# A nanobody against a myxococcal WAP domain-containing protein

A loop proline, surrounded by a valine, a phenylalanine and a tyrosine from the binder, is the landmark of this site. It belongs to the target, a WAP domain-containing protein from Myxococcota, and the binder is a 116-residue nanobody. All structures and outcomes described here come from computation, not experiment.

Target sequence: MLAALVFGCGDDGERPITDFNGVPFGATCDNDKDCGGAQNACCTGGKCSPEGWCSPNCASDQDCPSGFFCIDRDGKRCFNECADDRDCPTDFICEEKSGHKTCRYK

Starting nanobody: EVQLVESGGGQVETGGSLRLSCQASGSTDRINVMAWFRQRPGKEREFVATIIILFGATTYGSSVKGRFTISRDNAKSTVYLQMNSLKPEDTAVYYCYAQAGGRQSWGQGTQVTVSS

Backbone model:
Amino acid sequence: MLAALVFGCGDDGERPITDFNGVPFGATCDNDKDCGGAQNACCTGGKCSPEGWCSPNCASDQDCPSGFFCIDRDGKRCFNECADDRDCPTDFICEEKSGHKTCRYK
Amino acid sequence: EVQLVESGGGQVETGGSLRLSCQASGSTDRINVMAWFRQRPGKEREFVATIIILFGATTYGSSVKGRFTISRDNAKSTVYLQMNSLKPEDTAVYYCYAQAGGRQSWGQGTQVTVSS
Repeated sequence: MLAALVFGCGDDGERPITDFNGVPFGATCDNDKDCGGAQNACCTGGKCSPEGWCSPNCASDQDCPSGFFCIDRDGKRCFNECADDRDCPTDFICEEKSGHKTCRYK
Repeated sequence: EVQLVESGGGQVETGGSLRLSCQASGSTDRINVMAWFRQRPGKEREFVATIIILFGATTYGSSVKGRFTISRDNAKSTVYLQMNSLKPEDTAVYYCYAQAGGRQSWGQGTQVTVSS
């Protein structure tokens, strides 16, 4: 397999994943259409906030921008690193899963 | 509706620095993302940097990471792009972007030209 021949047309893609057809990582969304039409890009469950946001359906930490890790919370998504709850927004907690501490919705 | 006005573009020599500003106005209270994109001559518009308000986090395109820094003021209505160690390949029109409540807004763009 020639991994160096990866094209940005939705195969192995560019890493880290920072946007979805011109919609930035972290943009709010109601559904995948709001994330540039990228499939499974709008995280509305799996301990995302009640207001969804665009995060990749990641395979590994390499898909996630610096400061984010690929965590499976009813789907693999990029979640931001934290040391404790004070590093997380209101109504989020800092939870260790898969070897990383990241913010998740309560 | 959100309106975006960029400023700070211009001409600078290779190795120089420039700071872009983007002021958001209108219905700014629901903005979660502010970002910079650029369009280089003959190329498609590409991602440069974003700041995610909910998490206080930043992300960068690989070609600018370590050289560019996105930040915002205390009022959350203005973002900046500090561009250091500029190269001729950074020559582009830079666009401010905001996303609020599922709606996207773009600025008119500001030209940055990096000369040898």

Numbering is sequential along each chain and follows no antibody scheme. The proline is target Pro24, and its partners are binder Val33, Phe37 and Tyr97. Each step makes one or two swaps in the reference, the best nanobody so far.

## Step 1: p.Leu54Ser/p.Gly102His

Here p.Leu54Ser/p.Gly102His is examined, and predicted binding is enhanced. In CDR2, serine keeps leucine's contact with target Pro89. In CDR3, glycine only grazes target Thr28 and Asp34, whereas histidine lies against Thr28, Cys29 and Asp30 and hydrogen-bonds to Asp30.

Binder Ala35, Ile52 and Phe55 gain contacts with target Pro24, Trp53 and Cys103 respectively, while binder Gln99 loses a hydrogen bond to target Thr28. Histidine's reach plausibly helps, but neither swap is isolated. Both enter the reference.

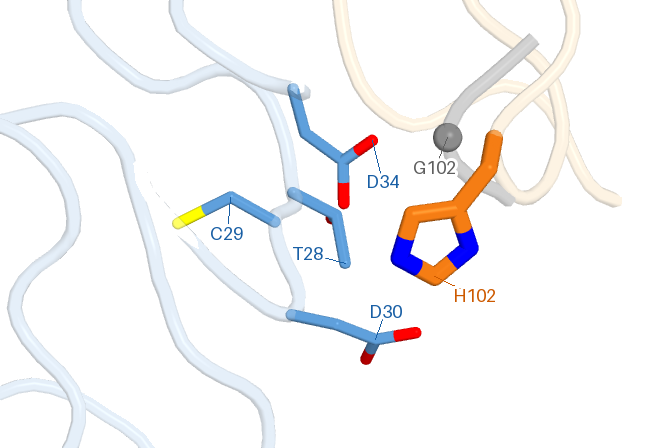
The p.Gly102His swap, with the old residue gray, the new orange, and target Thr28, Cys29, Asp30 and Asp34 blue. Throughout, dashed lines are the polar contacts of just the one model drawn; a bond that most other predictions lack is treated as absent in the text.

## Step 2: p.Asn32Tyr/p.Thr59Asn

The pair p.Asn32Tyr/p.Thr59Asn seems to diminish predicted affinity greatly. In the reference, CDR1 Asn32 hydrogen-bonds to target Thr28, and CDR2 Thr59 rests against target Pro65 and Phe68. The variant cannot be placed reliably, so any cause is inferred: tyrosine may be too bulky, or asparagine too polar for its nonpolar neighbors. Neither is kept.

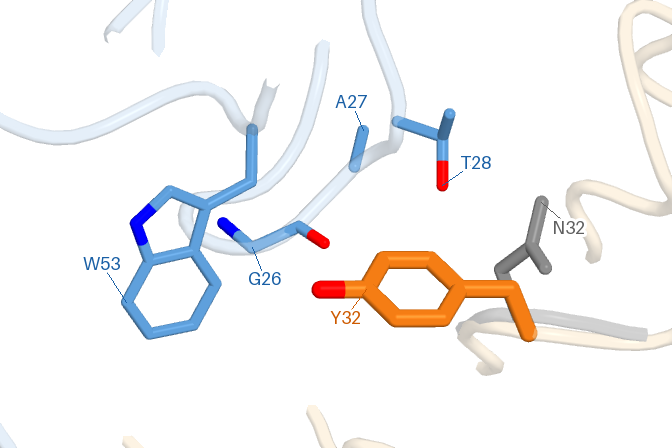
The p.Asn32Tyr swap, overlaid on the reference pose beside target Gly26, Ala27, Thr28 and Trp53.

## Step 3: p.Ser54Arg

The prediction for p.Ser54Arg is probably a much worse binder. Ser54 of CDR2 touches target Pro89, and with arginine no dependable binding geometry emerges. A long, charged side chain may be hard to accommodate in the loop as it stands. Serine stays.

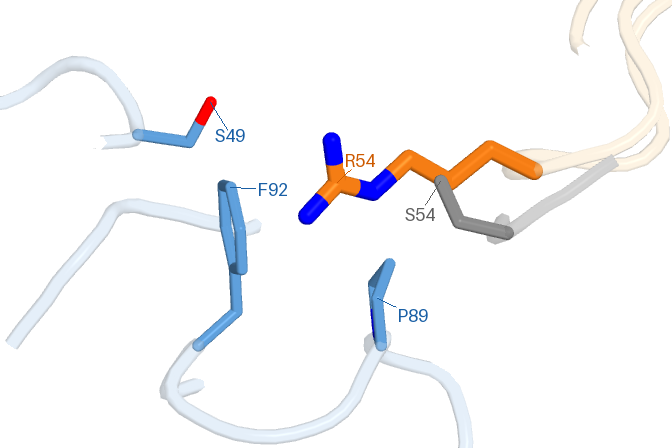
The p.Ser54Arg swap with target Ser49, Pro89 and Phe92.

## Step 4: p.Val33Tyr/p.Thr50Val

If p.Val33Tyr/p.Thr50Val is introduced, binding is expected to weaken sharply. Beforehand, CDR1 Val33 meets target Ala27 and CDR2 Thr50 meets target Pro24; afterward, the nanobody's position is uncertain. Tyrosine could crowd a close fit, although the hydroxyl lost at binder position 50 may also matter. The pair is dropped.

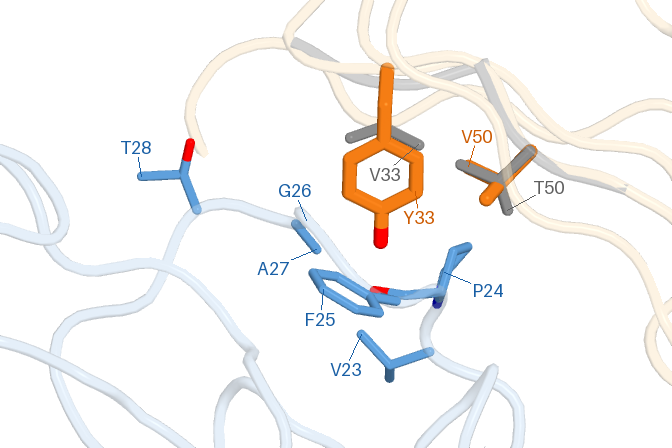
The p.Val33Tyr/p.Thr50Val pair, superimposed on the reference pose with target Val23 through Thr28.

## Step 5: p.Val33His/p.Ala57His

For p.Val33His/p.Ala57His, the computed change in binding is a large decrease. Binder Val33 and Ala57, the latter in CDR2, offer small nonpolar surfaces to target Ala27 and Phe68 respectively. Histidine is larger and more polar, which may suit neither spot, but there is no trustworthy complex to show this. The reference stands.

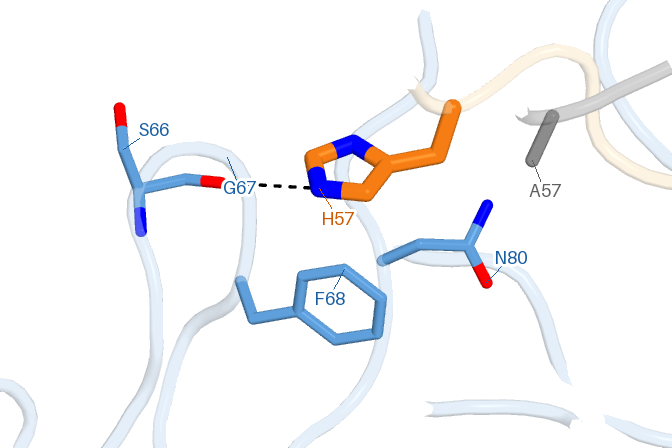
The p.Ala57His swap with target Ser66, Gly67, Phe68 and Asn80.

## Step 6: p.Val33Ser

With p.Val33Ser on the binder, modelled binding is far down against the reference. The variant finds no clear seat on the target and is discarded. Serine is small, so crowding is an unlikely cause. Taken with the tyrosine and histidine variants, this lone swap suggests that target Ala27 needs a compact, nonpolar partner.

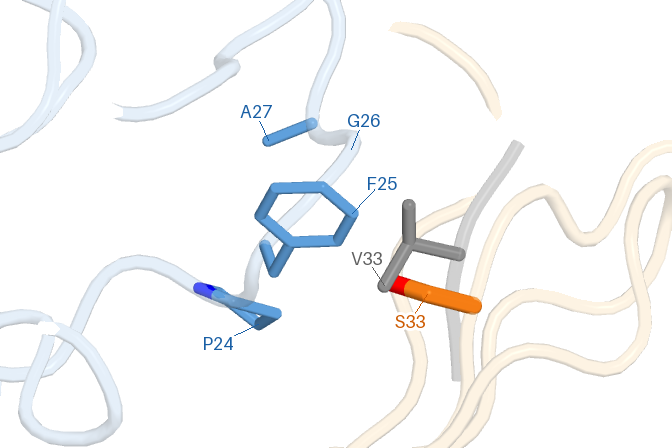
The p.Val33Ser swap with target Pro24, Phe25, Gly26 and Ala27.

## Step 7: p.Ser54Val/p.Ala57Tyr

Here p.Ser54Val/p.Ala57Tyr is examined, and predicted binding is greatly diminished. Binder Ser54 and Ala57 touch target Pro89 and Phe68 respectively, but the contacts of their replacements are unresolved. As in step 5, a ring at binder position 57 may be too large, though both times another swap accompanies it. Neither change is retained.

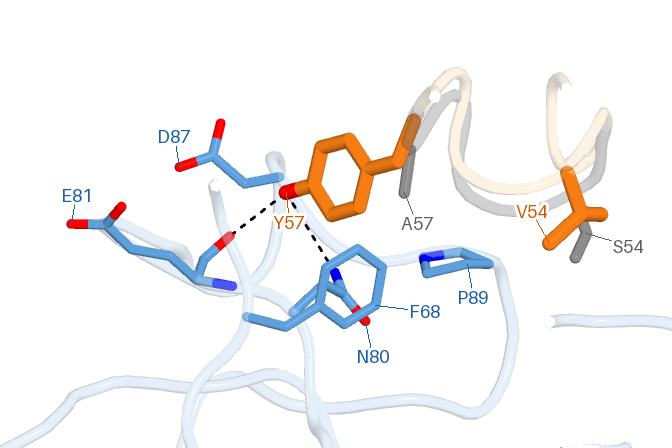
The p.Ser54Val/p.Ala57Tyr pair with target Phe68, Asn80, Glu81, Asp87 and Pro89.

## Step 8: p.Asn32Thr

The swap p.Asn32Thr seems to cut modelled affinity severely. Binder Asn32 hydrogen-bonds to target Thr28, and the threonine variant has no well-defined orientation. Threonine and the earlier tyrosine can both form hydrogen bonds, so the length and shape of the amide side chain may be what counts. Asparagine remains.

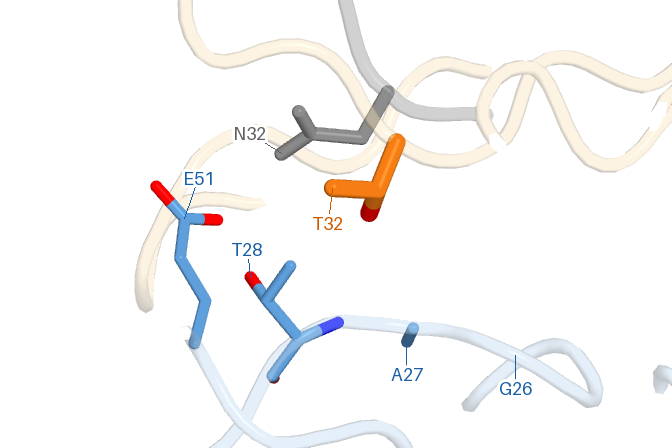
The p.Asn32Thr swap with target Gly26, Ala27, Thr28 and Glu51.

## Step 9: p.Tyr97His

By prediction, p.Tyr97His probably makes a far poorer binder. Tyr97 of CDR3 lies against target Pro24, a familiar pairing in which an electron-rich aromatic ring meets proline's ring hydrogens. The smaller, more polar histidine may serve less well, though its placement is uncertain. Tyrosine is kept.

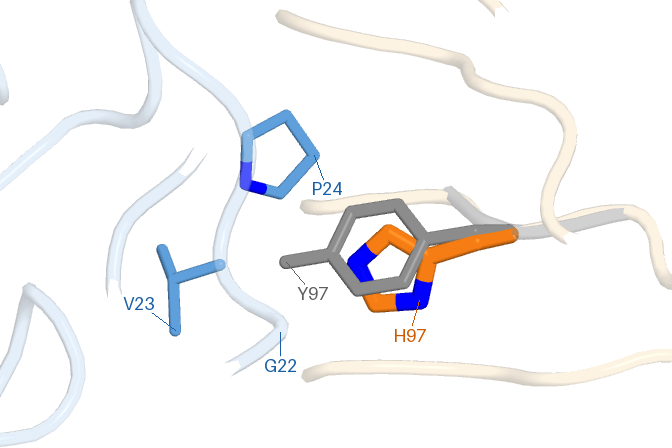
The p.Tyr97His swap, overlaid on the reference pose with target Gly22, Val23 and Pro24.

## Step 10: p.Gly56Arg

If p.Gly56Arg is introduced, binding is predicted to improve. Gly56 of CDR2 has no lasting contact with the target, whereas arginine just reaches target Arg86 and Asp87. Attraction to the aspartate, or a stiffer loop without glycine, might contribute, but such faint contacts do not explain the gain. Arg56 joins the reference.

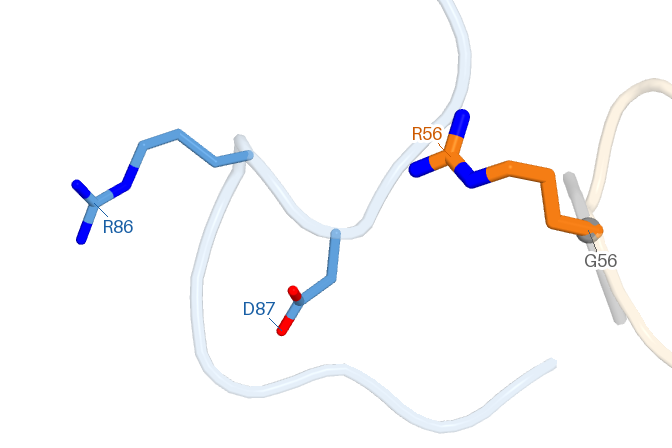
The p.Gly56Arg swap with target Arg86 and Asp87.

## Step 11: p.Ala35Gly/p.Tyr97Ile

For p.Ala35Gly/p.Tyr97Ile, the computed change in binding is a steep decrease. Binder Ala35, in CDR1, and Tyr97 both touch target Pro24, and the variant yields no credible arrangement. Losing a methyl group and an aromatic ring together probably leaves the proline poorly enclosed. The pair is set aside.

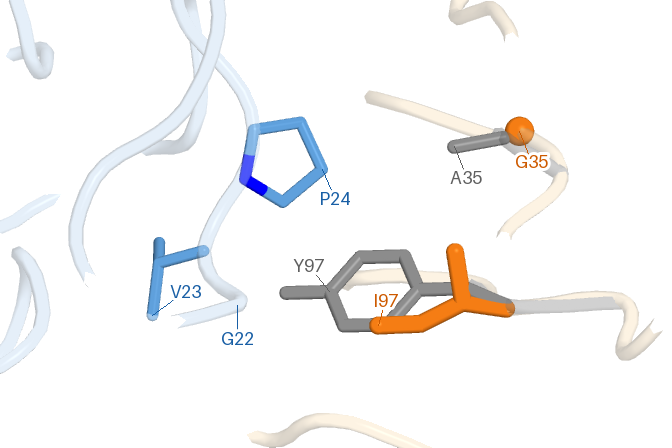
The p.Ala35Gly/p.Tyr97Ile pair, placed on the reference pose with target Gly22, Val23 and Pro24.

## Step 12: p.Ile52Val/p.Phe55Thr

With p.Ile52Val/p.Phe55Thr, predicted binding falls far below that of the reference. In CDR2, Ile52 covers target Gly26, while Phe55 nestles among target Trp53, Asn80, Pro89 and Phe92. Both swaps remove nonpolar surface, which may be why no convincing complex results, but their effects cannot be separated. Neither is carried forward.

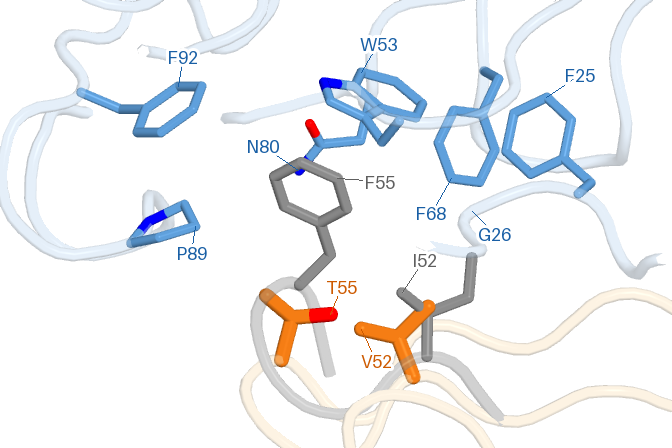
The p.Ile52Val/p.Phe55Thr pair, overlaid on the reference pose with target Gly26, Trp53, Asn80, Pro89 and Phe92.

## Step 13: p.Ser54Arg

Here p.Ser54Arg is examined on the current reference, and predicted binding is enhanced. Serine by now only brushes target Pro89. Arginine rests against that proline and hydrogen-bonds to target Ser49 and the Glu51 backbone. Binder Arg56 gains hydrogen bonds to the backbone of target Arg86 and Asp87. Binder Asn32 also settles against target Thr28, while binder His102 loses its hydrogen bond to target Asp30.

The same swap fares very badly in step 3, and the only sequence difference is binder Arg56. That neighbor may shape CDR2 so that both arginines find partners. Arg54 enters the reference.

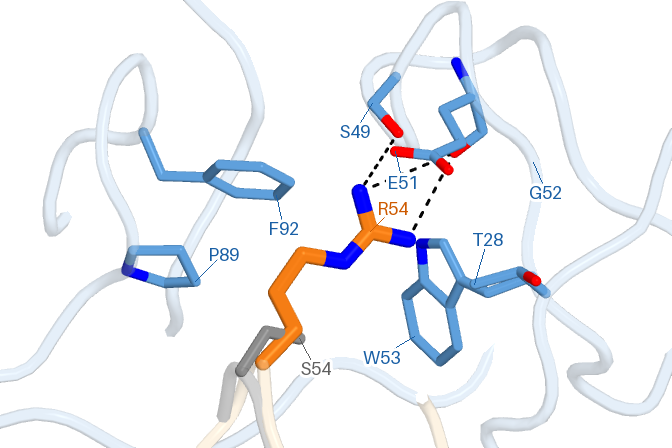
The p.Ser54Arg swap with target Ser49, Glu51, Trp53, Pro89 and Phe92.

## Step 14: p.Thr59Val

The swap p.Thr59Val seems to leave predicted affinity essentially intact. Threonine touches target Pro65, and the similarly shaped valine adds target Thr18, Phe25 and Phe68. The extra contacts bring no evident gain, perhaps because losing the hydroxyl offsets them. The reference keeps threonine.

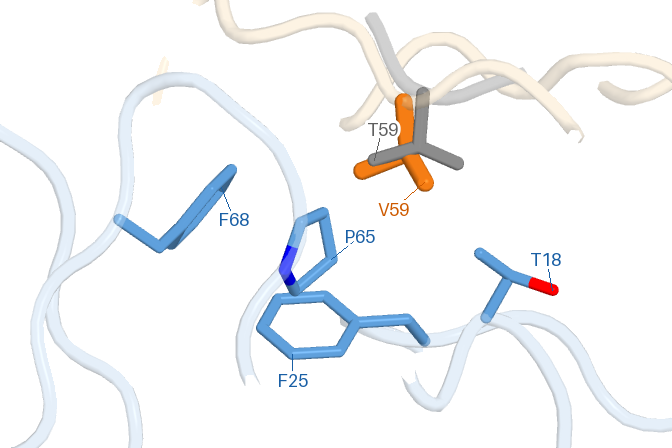
The p.Thr59Val swap with target Thr18, Phe25, Pro65 and Phe68.

## Step 15: p.Ile52Leu

As modelled, p.Ile52Leu probably gives a worse binder. Leucine keeps isoleucine's contacts with target Phe25 and Gly26 and adds Trp53 and Phe68; binder Thr59 also reaches that Phe68. However, binder Arg54 loses its hydrogen bonds to target Ser49 and Glu51, and binder Asn32 no longer fits closely against target Thr28. The altered branching may shift the loop at the expense of these interactions. Isoleucine stays.

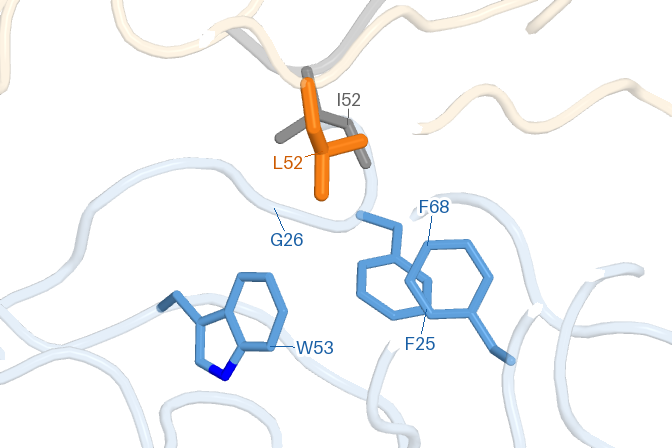
The p.Ile52Leu swap with target Phe25, Gly26, Trp53 and Phe68.

## Step 16: p.Ile52Ala

If p.Ile52Ala is introduced, binding is expected to weaken greatly. Alanine loses target Gly26 and only skims Phe25. Binder Asn32 and Phe55 lose their packing with target Thr28 and Asn80 respectively, and binder Arg56 loses its bond to the target Arg86 backbone. Binder His102 regains its bond to target Asp30, apparently too little to offset a loosened CDR2. The swap is discarded.

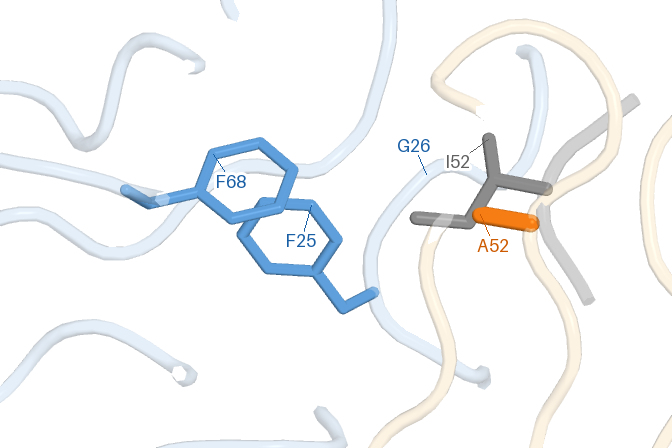
The p.Ile52Ala swap with target Phe25, Gly26 and Phe68.

## Step 17: p.Ile52Pro/p.His102Gln

For p.Ile52Pro/p.His102Gln, computed binding shows a large decrease. In the reference, binder Ile52 covers target Phe25 and Gly26, while binder His102 touches target Thr28, Cys29, Asp30 and Asp34 and hydrogen-bonds to the Cys29 backbone. The variant's binding mode is unclear. Proline may distort CDR2, and glutamine lacks histidine's flat ring, so either could be responsible. The reference is unchanged.

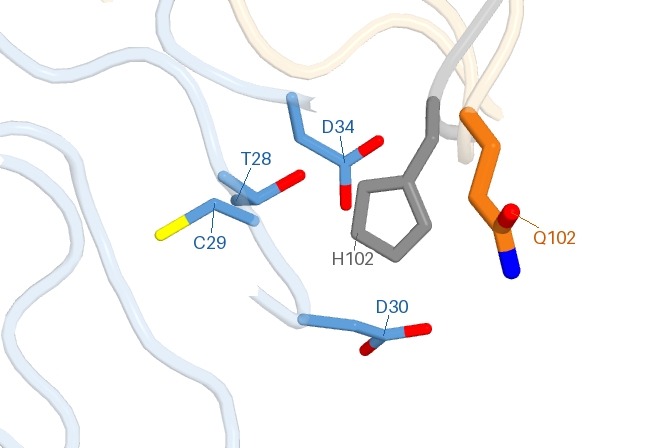
The p.His102Gln swap, superimposed on the reference pose with target Thr28, Cys29, Asp30 and Asp34.

## The resulting design: p.Leu54Arg/p.Gly56Arg/p.Gly102His

The best design is that of step 13, predicted to bind far better than the starting nanobody.

Final sequence: EVQLVESGGGQVETGGSLRLSCQASGSTDRINVMAWFRQRPGKEREFVATIIIRFRATTYGSSVKGRFTISRDNAKSTVYLQMNSLKPEDTAVYYCYAQAGHRQSWGQGTQVTVSS

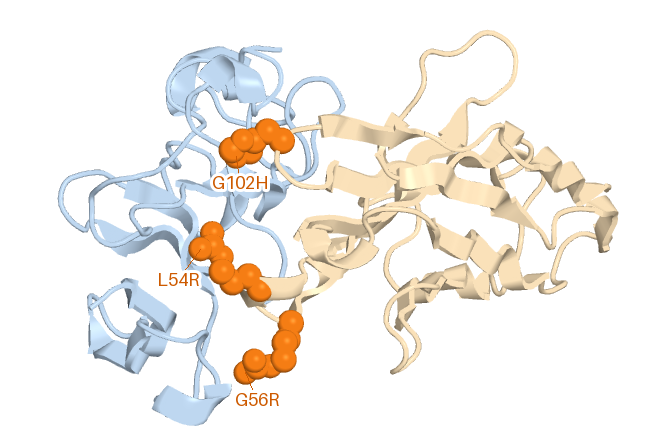
The whole final complex, with the target pale blue, the binder pale orange and the side chains from p.Leu54Arg/p.Gly56Arg/p.Gly102His as orange spheres.

## What this target wants

The predictions favor a closely fitted nonpolar center. Binder Val33, Phe37 and Tyr97 supply compact aliphatic and aromatic surfaces around target Pro24. Binder Ile52 suits target Phe25 and Gly26 better than leucine or alanine does, and binder Phe55 offers a ring to the patch around target Trp53 and Phe92.

Around this center, they favor polar groups with suitable reach: binder Asn32 and Gln99 at target Thr28, binder His102 at target Cys29, and arginines at binder positions 54 and 56 that bond to the target backbone. Arg54 is favored only with Arg56 present, and binder position 59 accepts threonine or valine.

The predictions argue against serine at binder position 33, threonine at 32, histidine at 97, and shrinking or rebranching Ile52. Rings at binder positions 33 and 57 and the loss of Phe55 also look unfavorable, though that evidence comes only from paired swaps.